A minibinder on the acidic face of a barstar domain

The surface covered by the binder was largely helical and rich in carboxylates, with tyrosines, an isoleucine and an arginine among them and a few loop residues alongside. It belonged to a barstar (barnase inhibitor) domain-containing protein from Pseudomonadota. All structures and binding outcomes described here were predicted by computation, and none was measured in a laboratory.

Target sequence: MLVIEKLRPSNGSTAAADAALPREAGPATPTDNLLQAVRPNIVQSIRAFRPQDLQATAVRQGYHFLYANLGHAQSKPEVLDAIARQFTFPPHFGKNFDALYDCMTDPIHKAGNQPGFVVVLEQIPAYGKFDPEAREQLLDIFRDAADYWAERKVPFRCFYSFL

Starting minibinder: MSLEELSEEELKELMEIFEEKLRELVEKLKELREKGIKVDDLFSILARAKRIFYRAKQRGNYEAVVELVEALESGDFEKIREVVEKYKNIR

Folding the sequences together gives this model.
Amino acid sequence: MLVIEKLRPSNGSTAAADAALPREAGPATPTDNLLQAVRPNIVQSIRAFRPQDLQATAVRQGYHFLYANLGHAQSKPEVLDAIARQFTFPPHFGKNFDALYDCMTDPIHKAGNQPGFVVVLEQIPAYGKFDPEAREQLLDIFRDAADYWAERKVPFRCFYSFL
Amino acid sequence: MSLEELSEEELKELMEIFEEKLRELVEKLKELREKGIKVDDLFSILARAKRIFYRAKQRGNYEAVVELVEALESGDFEKIREVVEKYKNIR
Repeated sequence: MLVIEKLRPSNGSTAAADAALPREAGPATPTDNLLQAVRPNIVQSIRAFRPQDLQATAVRQGYHFLYANLGHAQSKPEVLDAIARQFTFPPHFGKNFDALYDCMTDPIHKAGNQPGFVVVLEQIPAYGKFDPEAREQLLDIFRDAADYWAERKVPFRCFYSFL
Repeated sequence: MSLEELSEEELKELMEIFEEKLRELVEKLKELREKGIKVDDLFSILARAKRIFYRAKQRGNYEAVVELVEALESGDFEKIREVVEKYKNIR
């Protein structure tokens, strides 16, 4: 039931999006891998990367691709609900930051070796009941997850944008 | 330390013990949930313990690493909660 245990194409939304994306290009070159210039275990601003380009690269590398748009969430419970829904977390997900960390780090031990992860968190709010401190706490969860995977030599790259 | 430095091998052994005991406790809570016992708060304590453990290991706070392993080995959730609270702000 964990999102990571469903990482191969199934009837989930990510699988449908992966099947829809055309693969660009002729022969592979060093520039075909957008992630080559990105540290393998990091949380950073998405900058000029486009989510669809990150998705296409993740698919080519065999990495898991996890995407959530958080722009309509107005509180910590709504942010966590949006992540749980869009990452397809199990229905008993405890909607708190420690449970989020566990979901981002737990299923991979059970699923054997993992090739890598690309996570995209778009339009993270920082107002109302999800203030700048809560936003930093959310990013810290993904930083802790990146460190967890770094010890296991599994790339974990998280890209974010703010609302 | 005496606990200021743990070898990579010692840390690996503590990590393996921690993960084994964490798995055992999680499976026990799943069994209780199947019997209709409400265990959501206990799952949350274990998730927090896991997060603090890896942060402590990464930061070289080996006192916290050892105390968390001992707390999980006890199987006492109040002990685990106490250790988690003690180290909740670990950097």

The 91-residue binder met this surface mainly through its second helix. Binder R48, K50, R51, R55 and K57 formed salt bridges with the target's acids, while binder A47 and Y54 supplied packing. Binder S44 and, from the first helix, R33 reached the target's loop residues. This design was the initial lead, and each candidate was made from the current lead.

The first candidate, R33->H, ranked about level with the start. Binder R33 had rested against target H92, whereas the shorter histidine found no lasting partner and the pose shifted. That loop contact appeared dispensable, and the current lead was kept.

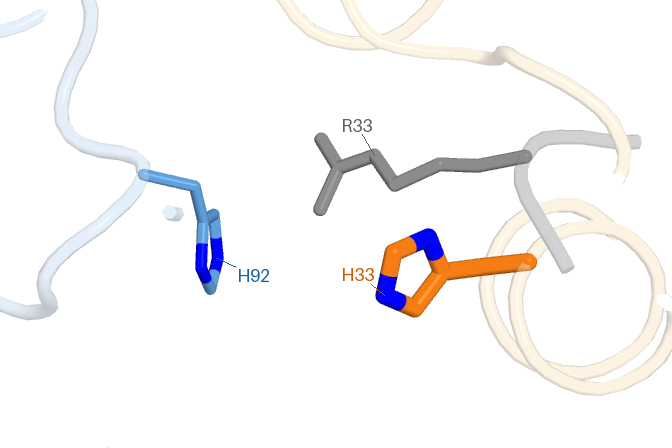
Binder R33->H beside target H92, with the old side chain gray, the new one orange and the target blue. Throughout, dashed lines are the polar contacts of just the one model drawn; the text counts only contacts that most of the models share.

With E27->Y + R51->A, predicted binding was far weaker. Binder E27 had made no stable contact, but R51 had bridged target D98 and D144 while lying against Y101 and I141. The candidate could not be placed reliably on the target. Alanine offers neither charge nor reach, making it the likelier cause, although the edits were not separated.

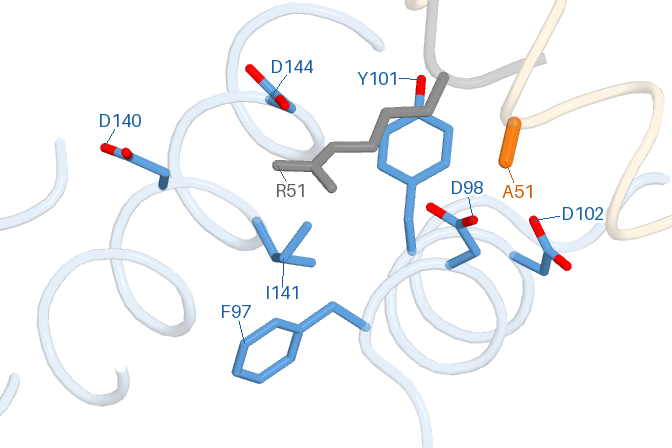
Binder R51->A among target D98, Y101, I141 and D144.

Y54->R ranked far lower. Binder Y54 had packed against target Y148 and hydrogen-bonded to R152, and with arginine no dependable arrangement emerged. Even on an acidic surface, a positive charge may be unwelcome where it replaces a ring beside a target arginine.

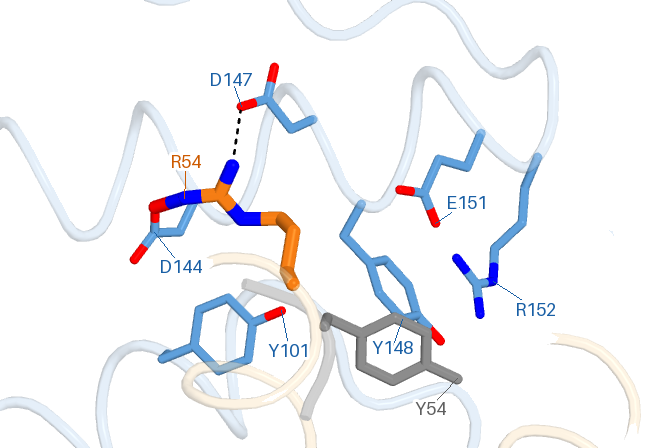
Binder Y54->R near target Y148, E151 and R152.

R51->W made the design much less likely to bind, by the model, and left its position uncertain. Tryptophan offers ample surface for target Y101 and I141, but its rigid, neutral ring cannot reproduce the salt bridges to D98 and D144. Bulk was apparently no substitute for arginine.

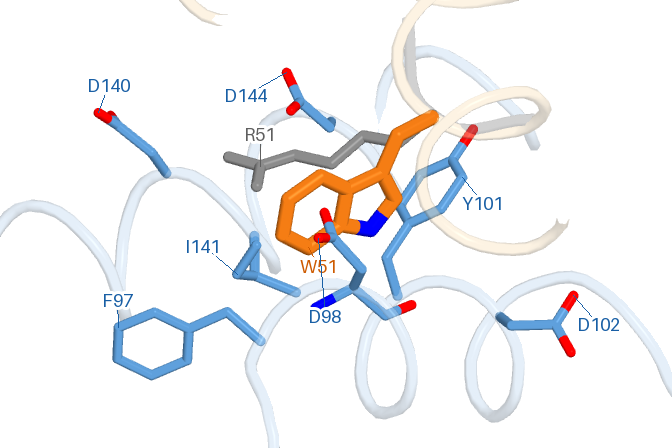
Binder R51->W overlaid on the current lead's pose, with target D98, Y101, I141 and D144.

The modelled interface deteriorated with E19->Q + S44->Y. Binder E19 had only grazed target Y148 and R152, and glutamine still brushed R152. At binder position 44, a hydrogen bond to target N96 gave way to packing against G94. A small polar group may suit this loop better than a ring, though the lost charge at position 19 could also have mattered.

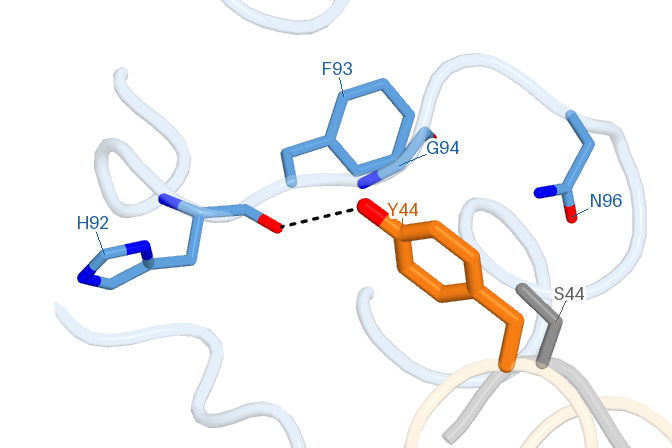
Binder S44->Y beside target H92, F93, G94 and N96.

For K50->Y + K57->F, predicted binding was much weaker. Binder K50 had lain along target Y101, paired with D102 and hydrogen-bonded to T105, while binder K57 had paired with target E151. The aromatic replacements yielded no trustworthy pose, plausibly because they removed charges that complemented those acids.

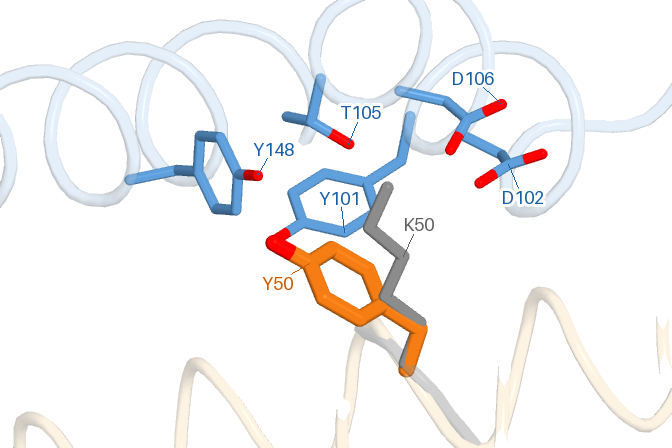
Binder K50->Y overlaid on the current lead's pose, with target Y101, D102 and T105.

Y54->L left the ranking essentially unchanged. Leucine gave up the hydrogen bond to target R152 but packed against D147, Y148 and E151. Elsewhere, binder R33 gained a hydrogen bond to target H92, binder K50 and K57 settled against target Y148 and E151 respectively, and binder R51 lost its salt bridge to target D98. Nonpolar packing thus seemed sufficient at position 54, given these adjustments. The current lead retained tyrosine.

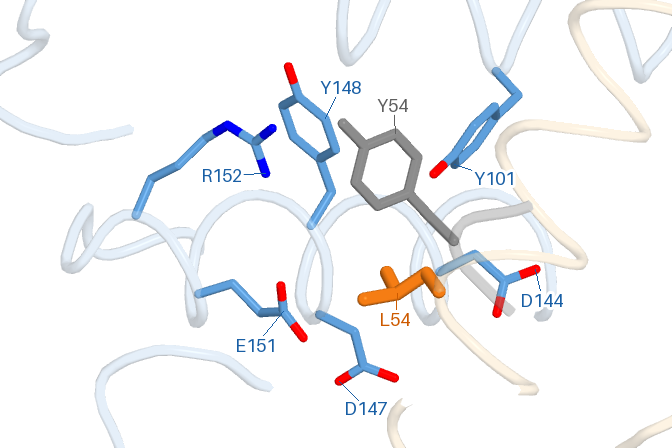
Binder Y54->L with target D147, Y148, E151 and R152.

The candidate K30->R + Y54->K + K57->T ranked far below the current lead. Binder K30 had no regular partner, but the other edits put a charge where tyrosine had met target Y148 and removed the lysine paired with target E151. No clear binding mode remained. The result echoed Y54->R without isolating that position.

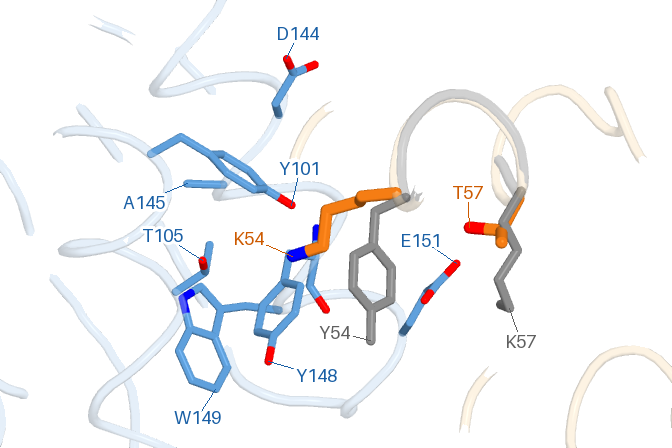
Binder Y54->K + K57->T overlaid on the current lead's pose, with target Y148, W149 and E151.

After K50->W, the design was far less likely to bind, by the model, and had no well-defined placement. This lone edit showed how sensitive position 50 was. Lysine's slender chain and terminal amine had served target Y101, D102 and T105 together, a combination that an indole presumably could not match.

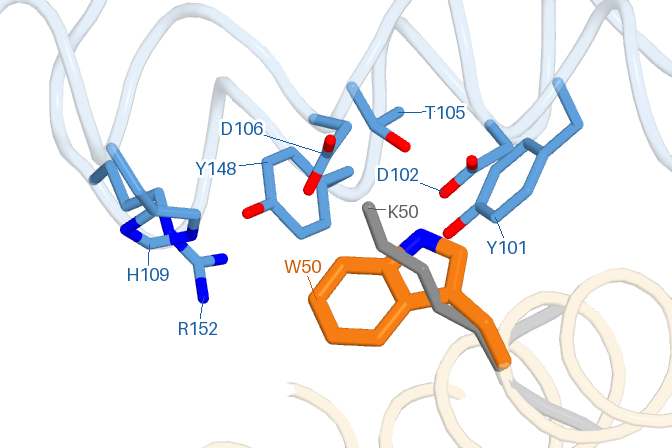
Binder K50->W overlaid on the current lead's pose, with target Y101, D102, T105 and Y148.

R51->V greatly weakened predicted binding, and no convincing complex formed in the model. Valine is hydrophobic, like target I141, but is short and has no charge to offer D98 and D144. Small, aromatic and branched replacements all suggested that this site needed a long, charged side chain.

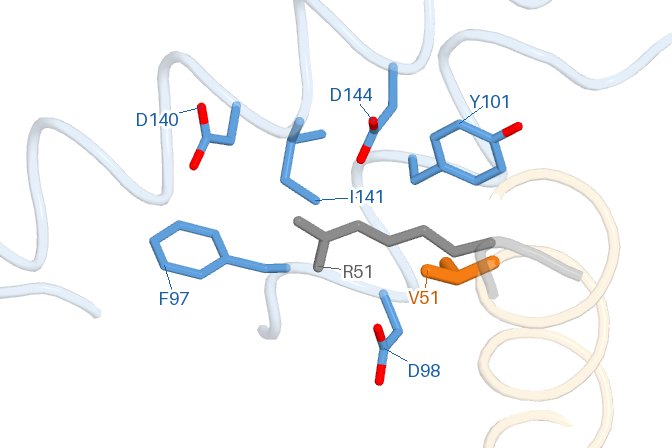
Binder R51->V among target D98, Y101, I141 and D144.

With Q58->R, predicted binding was stronger. Binder Q58 had scarcely reached target D147, whereas arginine packed against it and formed salt bridges with D144 and D147. Binder R55 also gained packing against target D144. The longer, positive side chain appeared to exploit acids that glutamine had left underused, and this candidate became the current lead.

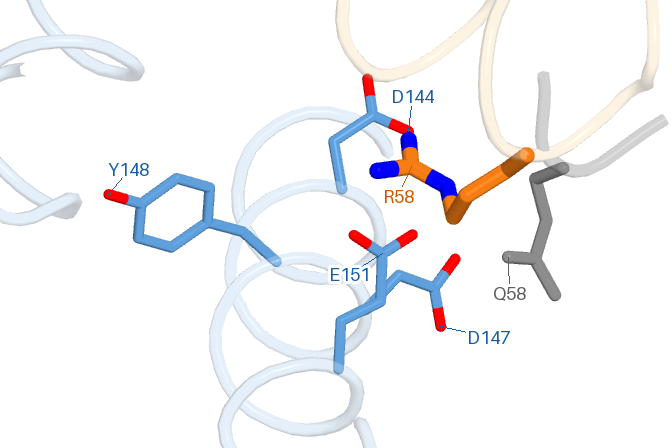
Binder Q58->R with target D144, D147, Y148 and E151.

R23->E + K30->E + Y54->R ranked much lower. Neither binder R23 nor K30 had engaged the target consistently, whereas Y54 had met target Y148 and R152. The candidate had no reliable pose. Y54->R had already been damaging alone and probably sufficed here, although extra negative charge could also have repelled the acidic target.

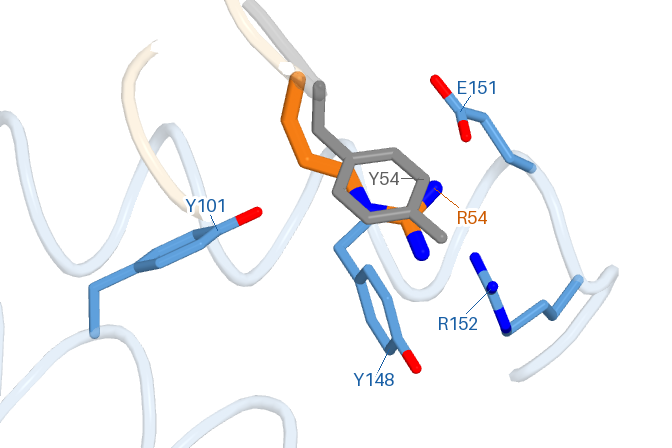
Binder Y54->R with target Y101, Y148, E151 and R152.

The modelled interface deteriorated sharply with R51->K + R55->Y. Lysine at binder position 51 touched target Y101 and D144 but lacked arginine's salt bridges and its contact with I141. Tyrosine at binder position 55 still packed against target D144, with a hydrogen bond replacing the salt bridge. The pose moved, and binder R58 also lost its pairing with D144. Positive charge alone may be insufficient at position 51, where a broad guanidinium can span separate acids, but the tyrosine could share the blame.

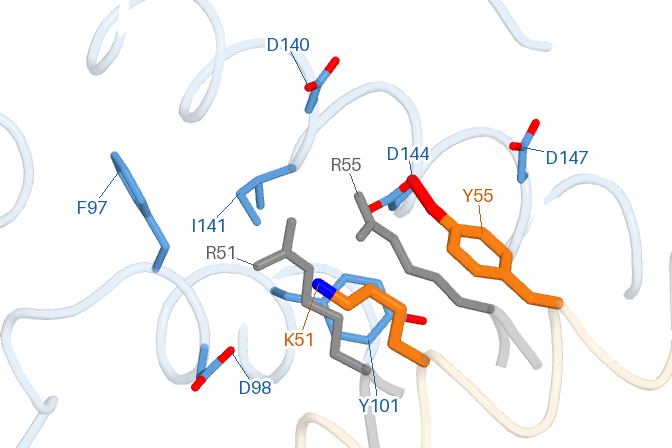
Binder R51->K + R55->Y with target D98, Y101, I141 and D144.

M15->E + A47->H made the design more likely to bind, by the model. Binder M15 had only skimmed target R152. Glutamate formed a salt bridge with it, despite lying near the like-charged target E151, while binder E19 lost the bridge it had by then made to R152. Binder A47 had touched target D98 in the current lead, and histidine extended across D98, A99 and D102. Either the new pairing or the broader packing could have helped, and both edits were carried forward.

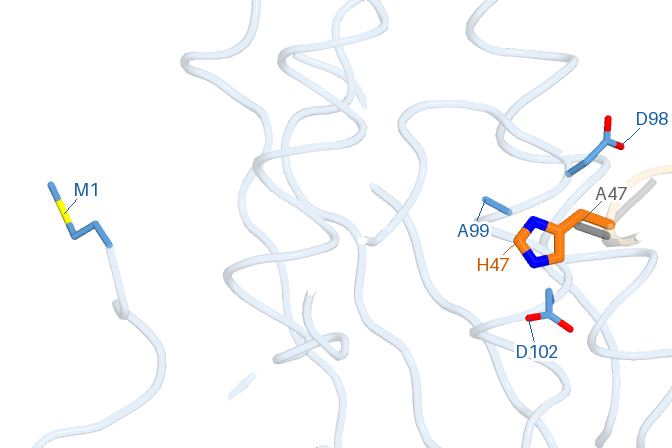
Binder A47->H beside target D98, A99 and D102.

Predicted binding became far weaker with E15->Y + R55->E + K57->R, and the pose could no longer be assigned with confidence. The edits removed the acid paired with target R152, put a negative charge where binder R55 had engaged target D144, and lengthened the basic partner of target E151. Repulsion from D144 was a plausible cause, though not an isolated one. The current lead stood.

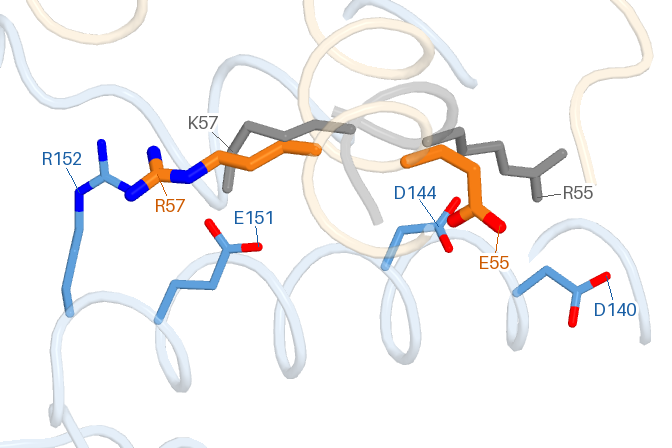
Binder R55->E + K57->R with target D140, D144, E151 and R152.

E13->R + R58->H + V84->A ranked higher and became the current lead. Binder positions 13 and 84 had no persistent target contact before or after. At position 58, histidine gave up the salt bridges to target D144 and D147, packed against D147 and E151, and hydrogen-bonded to E151, which lost its bridge to binder K57. The ring may have fitted this patch well, but the contacts did not clearly explain the gain, and the other edits may have contributed.

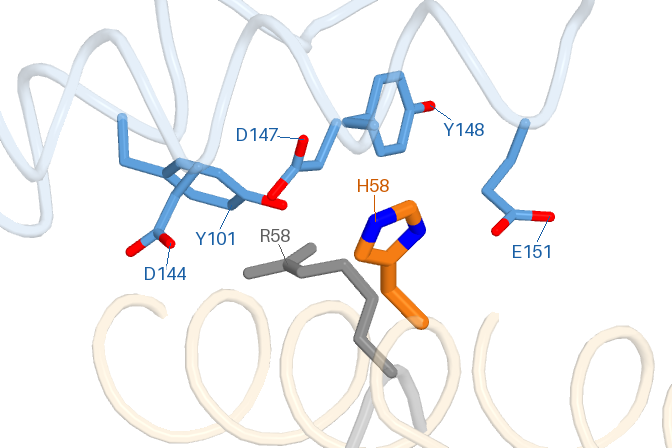
Binder R58->H with target D144, D147, Y148 and E151.

That candidate was the best overall, ranking far above the start with a confidently predicted interface. It carried E13->R + M15->E + A47->H + Q58->H + V84->A.

Final minibinder: MSLEELSEEELKRLEEIFEEKLRELVEKLKELREKGIKVDDLFSILHRAKRIFYRAKHRGNYEAVVELVEALESGDFEKIREVAEKYKNIR

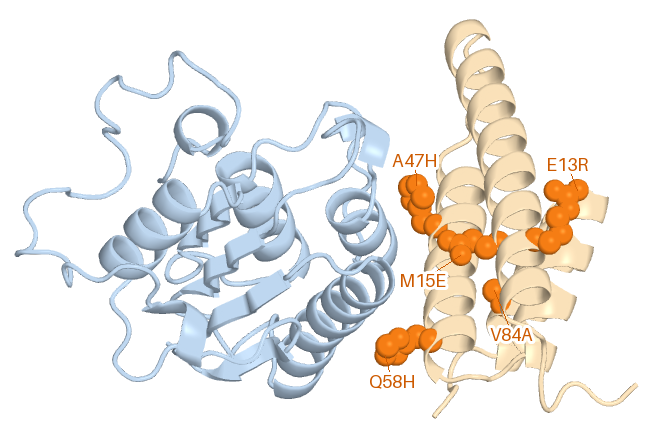
The whole final complex, with the target pale blue, the binder pale orange and the side chains that differ from the start as orange spheres.

The predictions favored a helix presenting long, basic side chains to the target's acids. Its core was binder K50, against target Y101, D102 and T105, and binder R51, spanning target D98 and D144 over Y101 and I141. Binder R48 and R55 added salt bridges, although R48 was never varied and R55 never alone. Position 54 favored an uncharged packing group, tyrosine or leucine, against target Y148.

Around that core, the higher-ranking designs had arginine or histidine at binder position 58 near target D147, histidine at 47 over target D98 to D102, and glutamate at 15 facing target R152. Of these, only the arginine was tested alone, while binder position 33 tolerated losing its contact. The predictions disfavored neutral replacements for K50 or R51 and positive charge at 54. On the less certain evidence of combined edits, they also argued against lysine at 51, an acid or tyrosine at 55, and a bulky ring at 44.